Changing a nanobody against a MobC relaxosome protein

The target is a MobC family plasmid mobilization relaxosome protein from Bacteroidales.

Target sequence: MNPQTPREKNSKGGRPKKPENELRLYPVKVYFDEANHRKLMNRSRRTGQPLSTIVYELAINGYVREPFTKEEVSMLRSLSGMANNLNQLARQANTYGFQQMAIEVANVVRKVDDLLIKISEK

Starting nanobody, numbered sequentially along the chain: QVQLQESGGGLVQPGGSLRLSCAASGFTFSSHNMRWYRQAPGEEREFVAFITPGGGVTNYADSVKGRFTISRDNGKNTLYLQMNSLKPEDTAVYFCVARIGVIRSSWGQGTQVTVSS

Predicted complex (target, then binder):
Amino acid sequence: MNPQTPREKNSKGGRPKKPENELRLYPVKVYFDEANHRKLMNRSRRTGQPLSTIVYELAINGYVREPFTKEEVSMLRSLSGMANNLNQLARQANTYGFQQMAIEVANVVRKVDDLLIKISEK
Amino acid sequence: QVQLQESGGGLVQPGGSLRLSCAASGFTFSSHNMRWYRQAPGEEREFVAFITPGGGVTNYADSVKGRFTISRDNGKNTLYLQMNSLKPEDTAVYFCVARIGVIRSSWGQGTQVTVSS
């Protein structure tokens, strides 16, 4: 038997209503600090759901916030550098009277900047 | 320490006007793109307006074009949003925002604008 697999338990008083692959057989232990535990308790109280149900739903339907890899940081730094270079081009275009070009370049800078802002909020 | 402080929000009737201000400190304001975002209750933050460091180029969300004007005074380190012809759907908390590093942004705490009869 695989020792990493939790032991399956069957009740003699009833037959399972779910396929075996849908049973919640594998425990996971998580510790919370006091403030976050209180938040979970308050949610449990408001909804009437057990803590285990709330944690399960958040884990399955939520997302994990992952740190950026070194490669991702390098790409983000390059994008920021490109946005800065484009800002300089837009300023030069304004100086030389190429107003439509300056507008087009500044729109690209705005879109890159907004993407970087959105990413920094993760 | 970077700080952005919005002011000028309030209650106004439809068709009215408000002018928002954002005082900036702790960074070289004149070297940064600036923008306004807004967030209505239960909604995600939404882009409103953008302005380049020199103020020469601006951009707006379609929903506010022709009604809102972004401007800046680099001598006073202040960003502005003139809001005219206000509609109930403009009701939101308005934030001024700057990207001050590669993946670092600074947000003000926001100012409430409520457009209601």
């Amino acid at each position: 038997m695989n020792p990493q697999t939790p032991r399956e338990k069957n009740s003699k008083g009833g037959r399972p209503k779910k396929p075996e692959n849908e049973l919640r057989l594998y425990p996971v232990k998580v510790y919370f600090d006091e403030a976050n535990h209180r938040k979970l308790m308050n949610r449990s109280r408001r909804t009437g759901q057990p803590l285990s149900t709330i944690v399960y739903e958040l884990a399955i339907n939520g997302y994990v916030r992952e740190p950026f890899t070194k490669e991702e940081v390098s790409m983000l730094r390059s994008l920021s550098g490109m946005a800065n270079n484009l800002n300089q081009l837009a300023r030069q275009a304004n100086t030389y009277g190429f107003q439509q070009m300056a507008i087009e370049v500044a729109n690209v800078v705005r879109k890159v900047d907004d993407l970087l802002i959105k990413i920094s909020e993760k | 320490q970077v700080q952005l402080q919005e002011s000028g929000g309030g209650l106004v009737q439809p068709g009215g006007s408000l002018r928002l201000s954002c005082a900036a400190s702790g960074f070289t304001f004149s070297s940064h793109n600036m923008r306004w975002y807004r967030q209505a209750p239960g909604e995600e933050r939404e882009f409103v307006a953008f302005i380049t460091p020199g103020g020469g180029v601006t951009n707006y969300a379609d929903s506010v074009k022709g009604r809102f004007t972004i401007s800046r005074d680099n001598g006073k380190n202040t960003l502005y949003l003139q809001m005219n012809s206000l509609k109930p759907e403009d009701t939101a908390v308005y934030f001024c925002v700057a990207r001050i590093g590669v993946i670092r942004s600074s947000w003000g705490q926001g100012t409430q604008v409520t457009v209601s009869s």

Every structure and binding effect described here is a computational prediction, not a measurement.

The first design makes the change R99H in the binder's CDR3, and the predicted verdict is an impaired binder. In the starting design, our baseline, Arg99 forms a salt bridge with the target's Asp113, hydrogen-bonds to its Ser80 and lies against its Leu116 and Ile117. With histidine, the binder cannot be placed reliably. Histidine is shorter and mostly uncharged, so it probably cannot cover the same ground. The baseline stays.

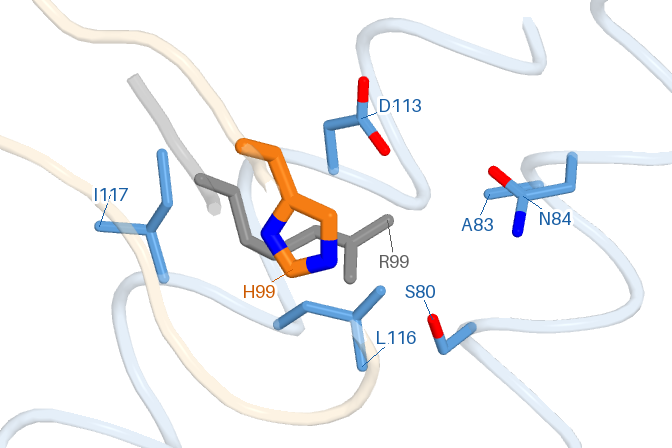
R99H near target Ser80, Asp113, Leu116 and Ile117, with the old side chain in gray, the new one in orange and the target's residues in blue. In every panel, a dashed line is a polar contact in that particular model; some don't hold up in repeat predictions, and the text doesn't count them.

For I103L, also in CDR3, the binding outlook is likely positive. The binder's Ile103 rests against the target's Phe68 and Leu76, and leucine keeps both while reaching Ser120. Leucine is equally hydrophobic but branches farther from the backbone, which may fit this patch better. Elsewhere, binder Val57 gains contact with target Asn94 and Ala102, while binder Ser105 loses its hydrogen bond to Ser120. This design becomes the baseline.

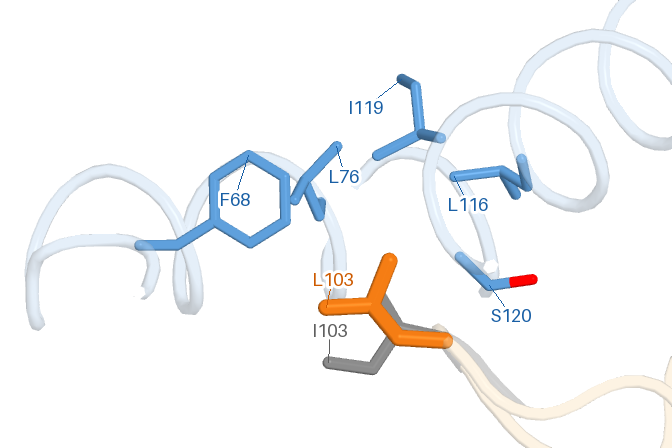
I103L beside target Phe68, Leu76 and Ser120.

With F50I, R99K and L103G together, the binder's predicted hold on the target is much weaker. No dependable complex emerges. In the baseline, Phe50 of CDR2 lies against target Arg110, Arg99 pairs with target Asp113, and Leu103 covers the hydrophobic patch. Isoleucine lacks the ring, lysine keeps the charge with fewer hydrogen-bond donors, and glycine has no side chain. Any of these could matter, and none is kept.

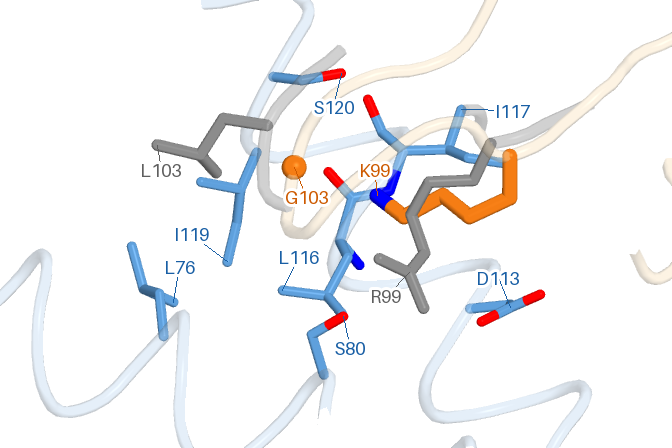
R99K and L103G laid onto the earlier design's pose, near target Leu76, Ser80, Asp113 and Leu116.

Against the baseline, R104K likely ties on binding. This CDR3 position only grazes the target's Ser120, whether it holds arginine or lysine. Exchanging one long, positive side chain for another at the rim seems to matter little, and Arg104 stays.

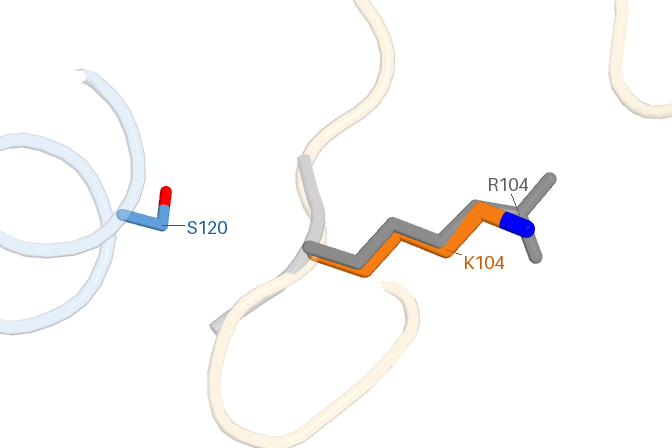
R104K beside target Ser120.

Next come N33H and R35Y in CDR1, which are predicted to hurt binding badly. The binder's Asn33 hydrogen-bonds to target Asn87 and Asp113, while its Arg35 forms salt bridges with Asp113 and Asp114 and touches Ile117. The variant has no trustworthy placement. Removing a positive charge from this acidic stretch is a plausible cause, but the histidine may contribute too. Both changes are dropped.

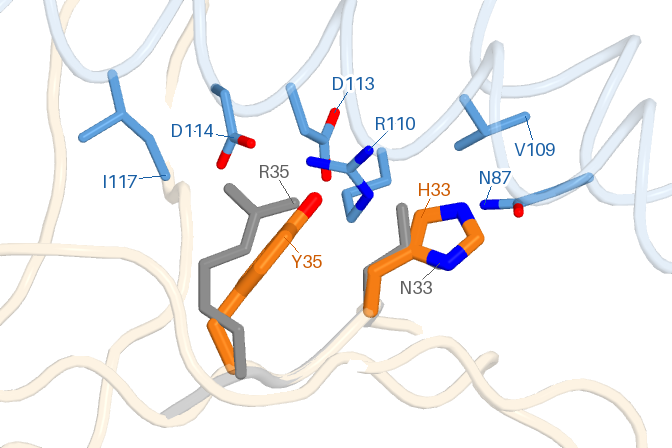
R35Y and N33H laid onto the earlier design's pose, near target Asn87, Asp113, Asp114 and Ile117.

The design with R35L, N59S and R104S receives a predicted verdict of severely impaired binding. Its position on the target is again uncertain. Leucine cannot replace Arg35's salt bridges, and serine may be too short for the hydrogen bonds that Asn59, in CDR2, makes in the target's Asn107 region. Arg104 has little contact to lose. Both designs lacking Arg35 fare badly, which points to its charge without isolating it. The baseline stands.

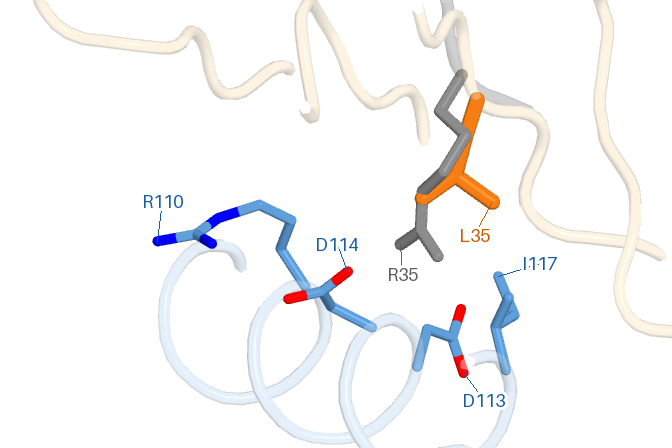
R35L near target Arg110, Asp113, Asp114 and Ile117.

For S31D, the binding outlook is likely neutral. Neither serine nor aspartate at this CDR1 position makes lasting contact with the target, so the added negative charge apparently has nothing to act on. Ser31 is retained.

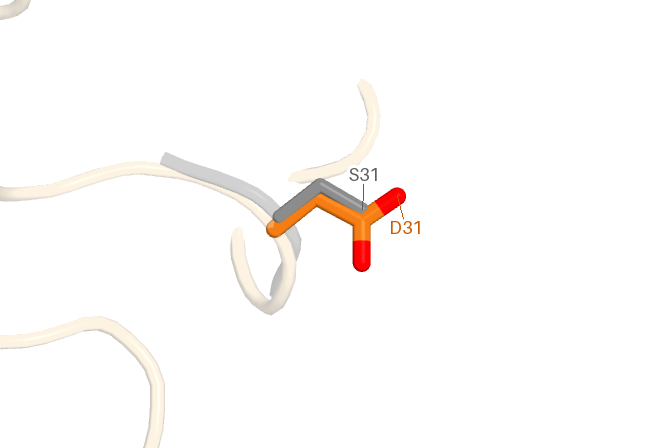
S31D, with no target residue close enough to be drawn.

In the F50L variant, the binder's hold is expected to be much weaker. Phe50 lies against the target's Arg110, and with leucine no reliable complex is found. A flat aromatic ring can support an arginine's long chain and interact favorably with its positive charge. Leucine, like the isoleucine tried earlier, offers no such face, which suggests that hydrophobicity alone is insufficient. Phe50 stays.

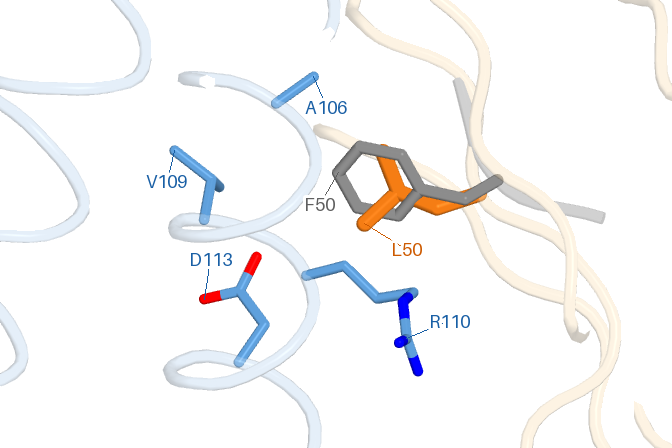
F50L near target Ala106, Val109, Arg110 and Asp113.

Against the baseline, R99S likely loses on binding by a wide margin. The binder no longer settles into a credible position. Serine can hydrogen-bond, but it has neither the charge to pair with target Asp113 nor the length to lie along Leu116 and Ile117, so it probably forfeits most of arginine's role. It is not kept.

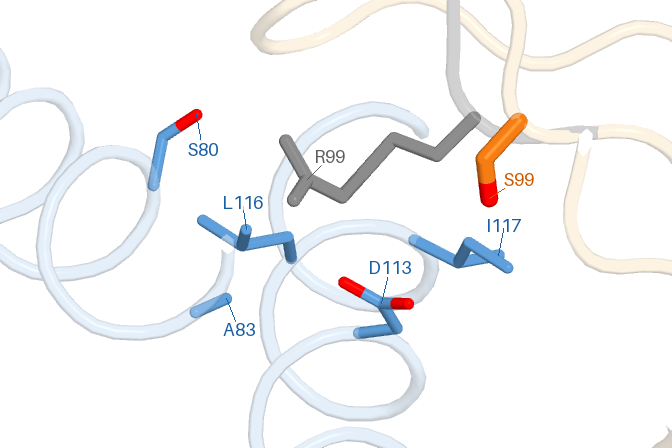
R99S near target Ser80, Asp113, Leu116 and Ile117.

The CDR2 change G56T is predicted neither to help nor to hurt binding. Gly56 only brushes the target's Asn94, whereas threonine hydrogen-bonds to it. A new hydrogen bond need not be a net gain: at an exposed edge, it may simply replace one made with water. Gly56 remains.

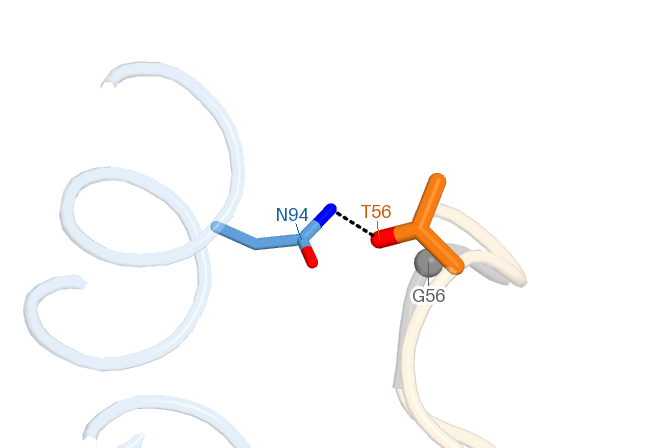
G56T beside target Asn94.

For L103W, the predicted verdict is a greatly impaired binder. Leu103 fits against the target's Phe68, Leu76 and Ser120, but the tryptophan variant cannot be positioned with any certainty. Its large, rigid ring system is probably too bulky for the site, so leucine stays.

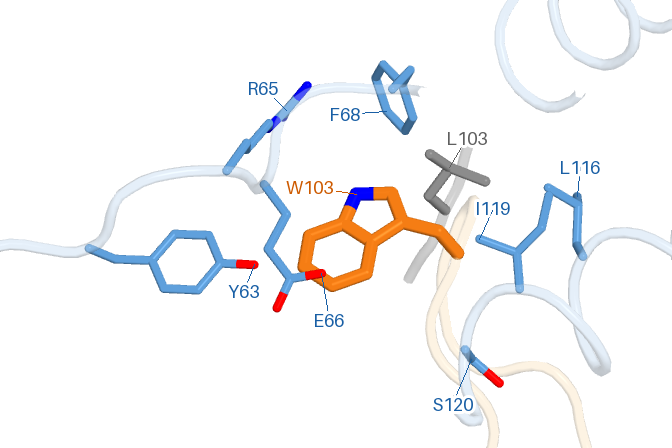
L103W near target Phe68, Leu116, Ile119 and Ser120.

The binding outlook for N33D, T52L and S105V together is likely neutral. The binder's Asp33 keeps the hydrogen bond to target Asn87 but loses the one to Asp113, which it now faces with a like charge. In CDR2, Thr52 only skims target Asn87 and Ala106, while Leu52 nestles against Ala90 and Ala106. In CDR3, Val105 touches target Ile117 just as serine does. Better packing may offset the repulsion, or each effect may be small. None is carried forward.

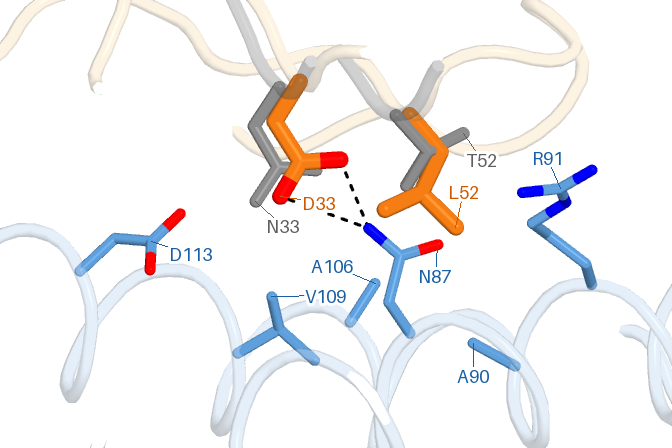
N33D and T52L near target Asn87, Ala90, Ala106 and Asp113.

With P53S, G55D and V57I, all in CDR2, the binder's predicted hold is much stronger. Ser53 hydrogen-bonds to target Asn87, which proline only grazes. Ile57 keeps valine's contacts with the target's Asn94, Ala102, Ile103 and Ala106, and its extra carbon extends the coverage to Ala90. Position 55 has no lasting contact before or after. Elsewhere, binder Tyr37 gains packing against target Asp114, while binder Asn33 loses its bond to Asn87 and Arg35 its salt bridge to Asp114. The new hydrogen bond and fuller packing could both contribute, though their shares are unknown. All three changes enter the baseline.

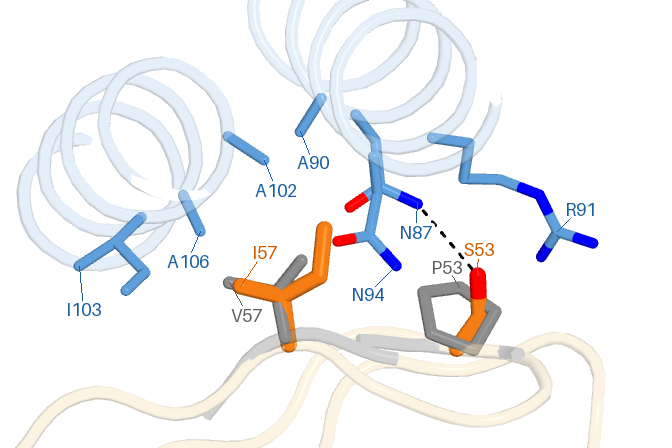
V57I and P53S near target Asn87, Ala90, Asn94, Ala102, Ile103 and Ala106.

Against this baseline, I57V with V102A likely loses on binding. Returning to Val57 gives up target Ala90. In CDR3, Val102 touches target Leu76, Arg77 and Ser80, whereas alanine reaches only Arg77. The binder's Leu103 also trades target Ser120 for Val73. Both changes trim hydrophobic contact, so either could explain the loss, and neither is kept.

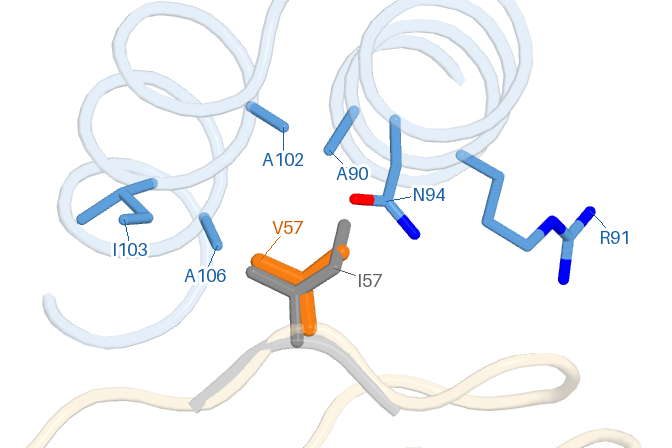
I57V near target Ala90, Asn94, Ala102, Ile103 and Ala106.

The pair N33Y and N59Y is predicted to help binding. The binder's Asn33 hydrogen-bonds to target Asp113; Tyr33 instead bonds to Asn84 and lays its ring against Asn87, Val109 and Asp113. Binder Asn59 hydrogen-bonds to the target's Ile103 backbone and Asn107, and touches Ala106. Tyr59 keeps a bond to Asn107 and rests against it and Ile103. Tyrosine may suit these helical surfaces because it combines a broad ring with a polar tip. Among other shifts, binder Arg35 regains its salt bridge to target Asp114 and Thr52 bonds to Asn87, while Ile57 and Val102 lose some contact. Both tyrosines join the baseline.

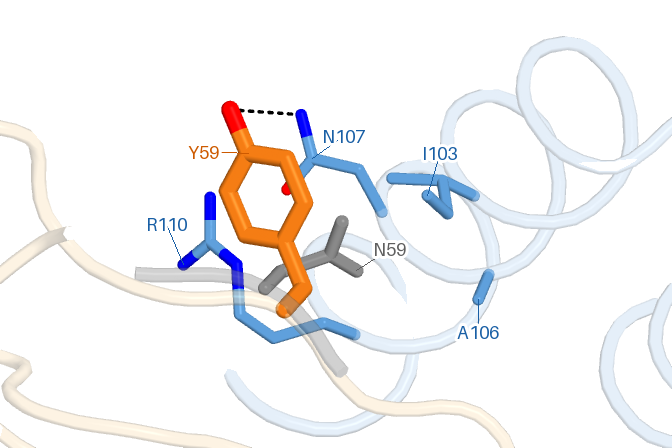
N59Y near target Ile103, Ala106, Asn107 and Arg110.

For G54M in CDR2, the predicted verdict is an equivalent binder. Glycine makes no lasting contact, while methionine leans against the target's Arg91. However, binder Thr52 loses its hydrogen bond to target Asn87, so the gain and loss may cancel. Gly54 stays.

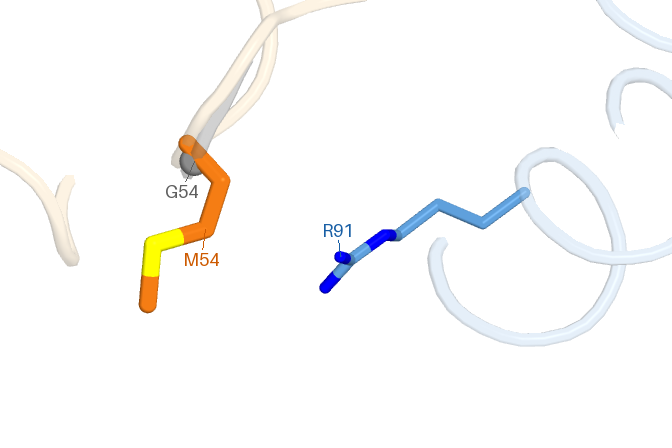
G54M beside target Arg91.

The binding outlook for R99Q is likely strongly negative. No convincing complex forms. Glutamine is fairly long and can donate hydrogen bonds, but it cannot make Arg99's salt bridge to target Asp113. Taken with histidine and serine, this suggests that the site needs arginine's combination of charge and reach. Lysine, tried only alongside other changes, leaves open whether another positive side chain would serve. Arg99 is retained.

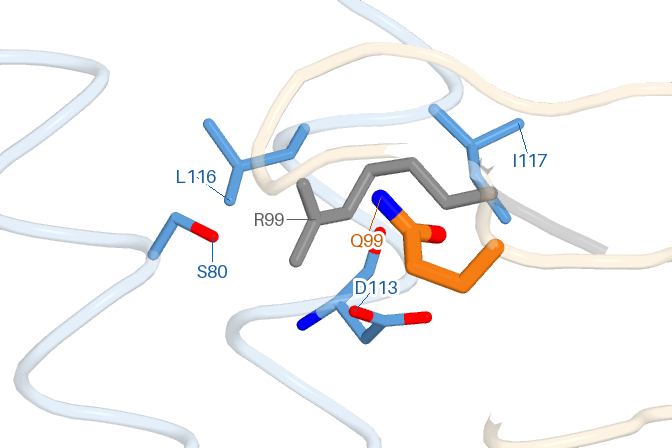
R99Q laid onto the earlier design's pose, near target Ser80, Asp113, Leu116 and Ile117.

In the Y33G variant, the binder's modelled hold is weaker. Glycine loses the hydrogen bond to target Asn84 and all of the ring's contact with Asn87, Val109 and Asp113. Neighbors adjust, with binder Arg35 losing its salt bridge to target Asp114 and Ser53 gaining a backbone hydrogen bond with Asn87, where Thr52 lets go. This single change indicates that Tyr33 contributes, although it does not compare tyrosine with the original asparagine. Tyr33 stays.

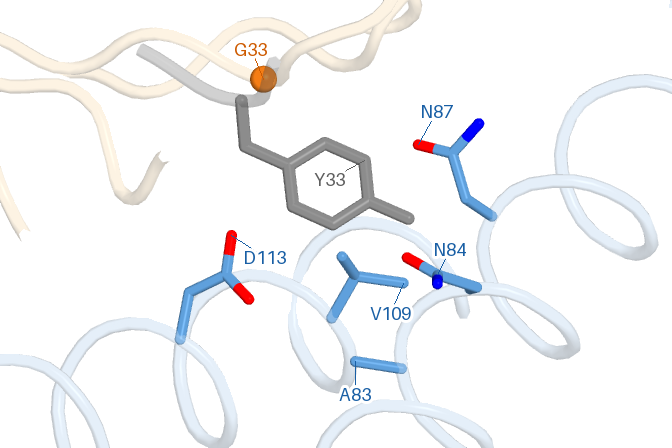
Y33G near target Asn84, Asn87, Val109 and Asp113.

Against the baseline, Y59N with L103F likely loses heavily on binding. The binder's Asn59 still bonds to target Asn107 but no longer touches the target's Ile103. In CDR3, Phe103 keeps target Phe68 and Leu76 while exchanging Ser120 for Val73, and framework Trp107 gains a hydrogen bond to target Glu121. These modest shifts do not readily explain so large a drop. An awkward aromatic fit at binder position 103 would agree with the tryptophan result, but the lost tyrosine may also count. Neither change is kept.

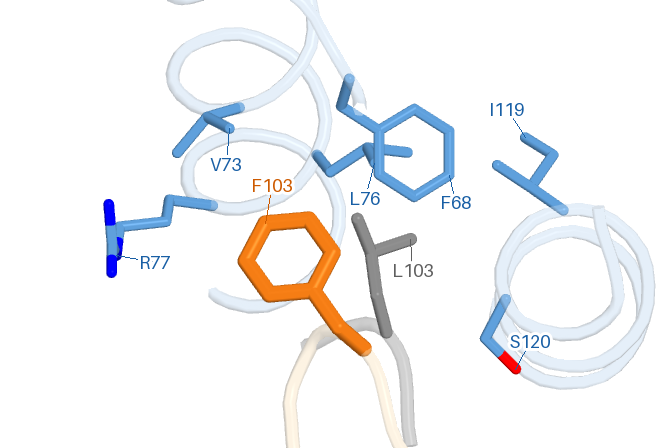
L103F near target Phe68, Val73, Leu76 and Ser120.

The best design overall carries N33Y, P53S, G55D, V57I, N59Y and I103L. It is predicted to bind far better than the starting nanobody, with a confidently modelled interface.

Final sequence: QVQLQESGGGLVQPGGSLRLSCAASGFTFSSHYMRWYRQAPGEEREFVAFITSGDGITYYADSVKGRFTISRDNGKNTLYLQMNSLKPEDTAVYFCVARIGVLRSSWGQGTQVTVSS

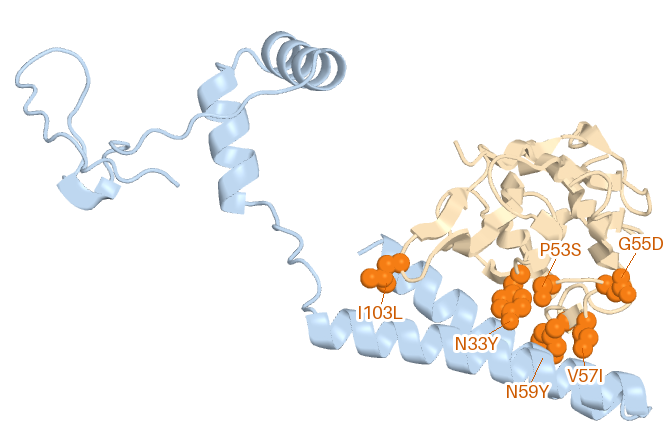
The whole final complex, with the target in pale blue, the binder in pale orange and the side chains that differ from the start as orange spheres.

On this mostly helical site, the predictions favor positive charge facing the target's Asp113 and Asp114. Binder Arg99 has the clearest support, since every replacement fares worse, and Arg35 appears important too, though it is never changed alone. They also favor an aromatic ring at binder position 50, against target Val109 and Arg110, and a medium-sized aliphatic side chain at position 103, ideally leucine, against target Phe68, Leu76 and Ser120. The framework's Tyr37, Arg45 and Phe47 meet target Asp114, Glu121 and Arg110 respectively, but their importance is untested.

Around this core, the predictions favor side chains that combine close packing with hydrogen bonds. The binder's Tyr33 spans target Asn84 to Asp113, its Ser53 bonds to target Asn87, and its Tyr59 meets target Ile103 and Asn107. Binder Ile57 covers the patch around target Ala90 and Ala106, and Val102 sits by target Leu76 and Arg77. The evidence for most of these comes from grouped changes.

The predictions argue against removing either central arginine, replacing Phe50 with an aliphatic residue, putting a bulky aromatic at binder position 103, or trimming side chains that already lie snugly on the target. The single changes tried at binder positions 31, 54, 56 and 104 make little predicted difference, even when they add a contact.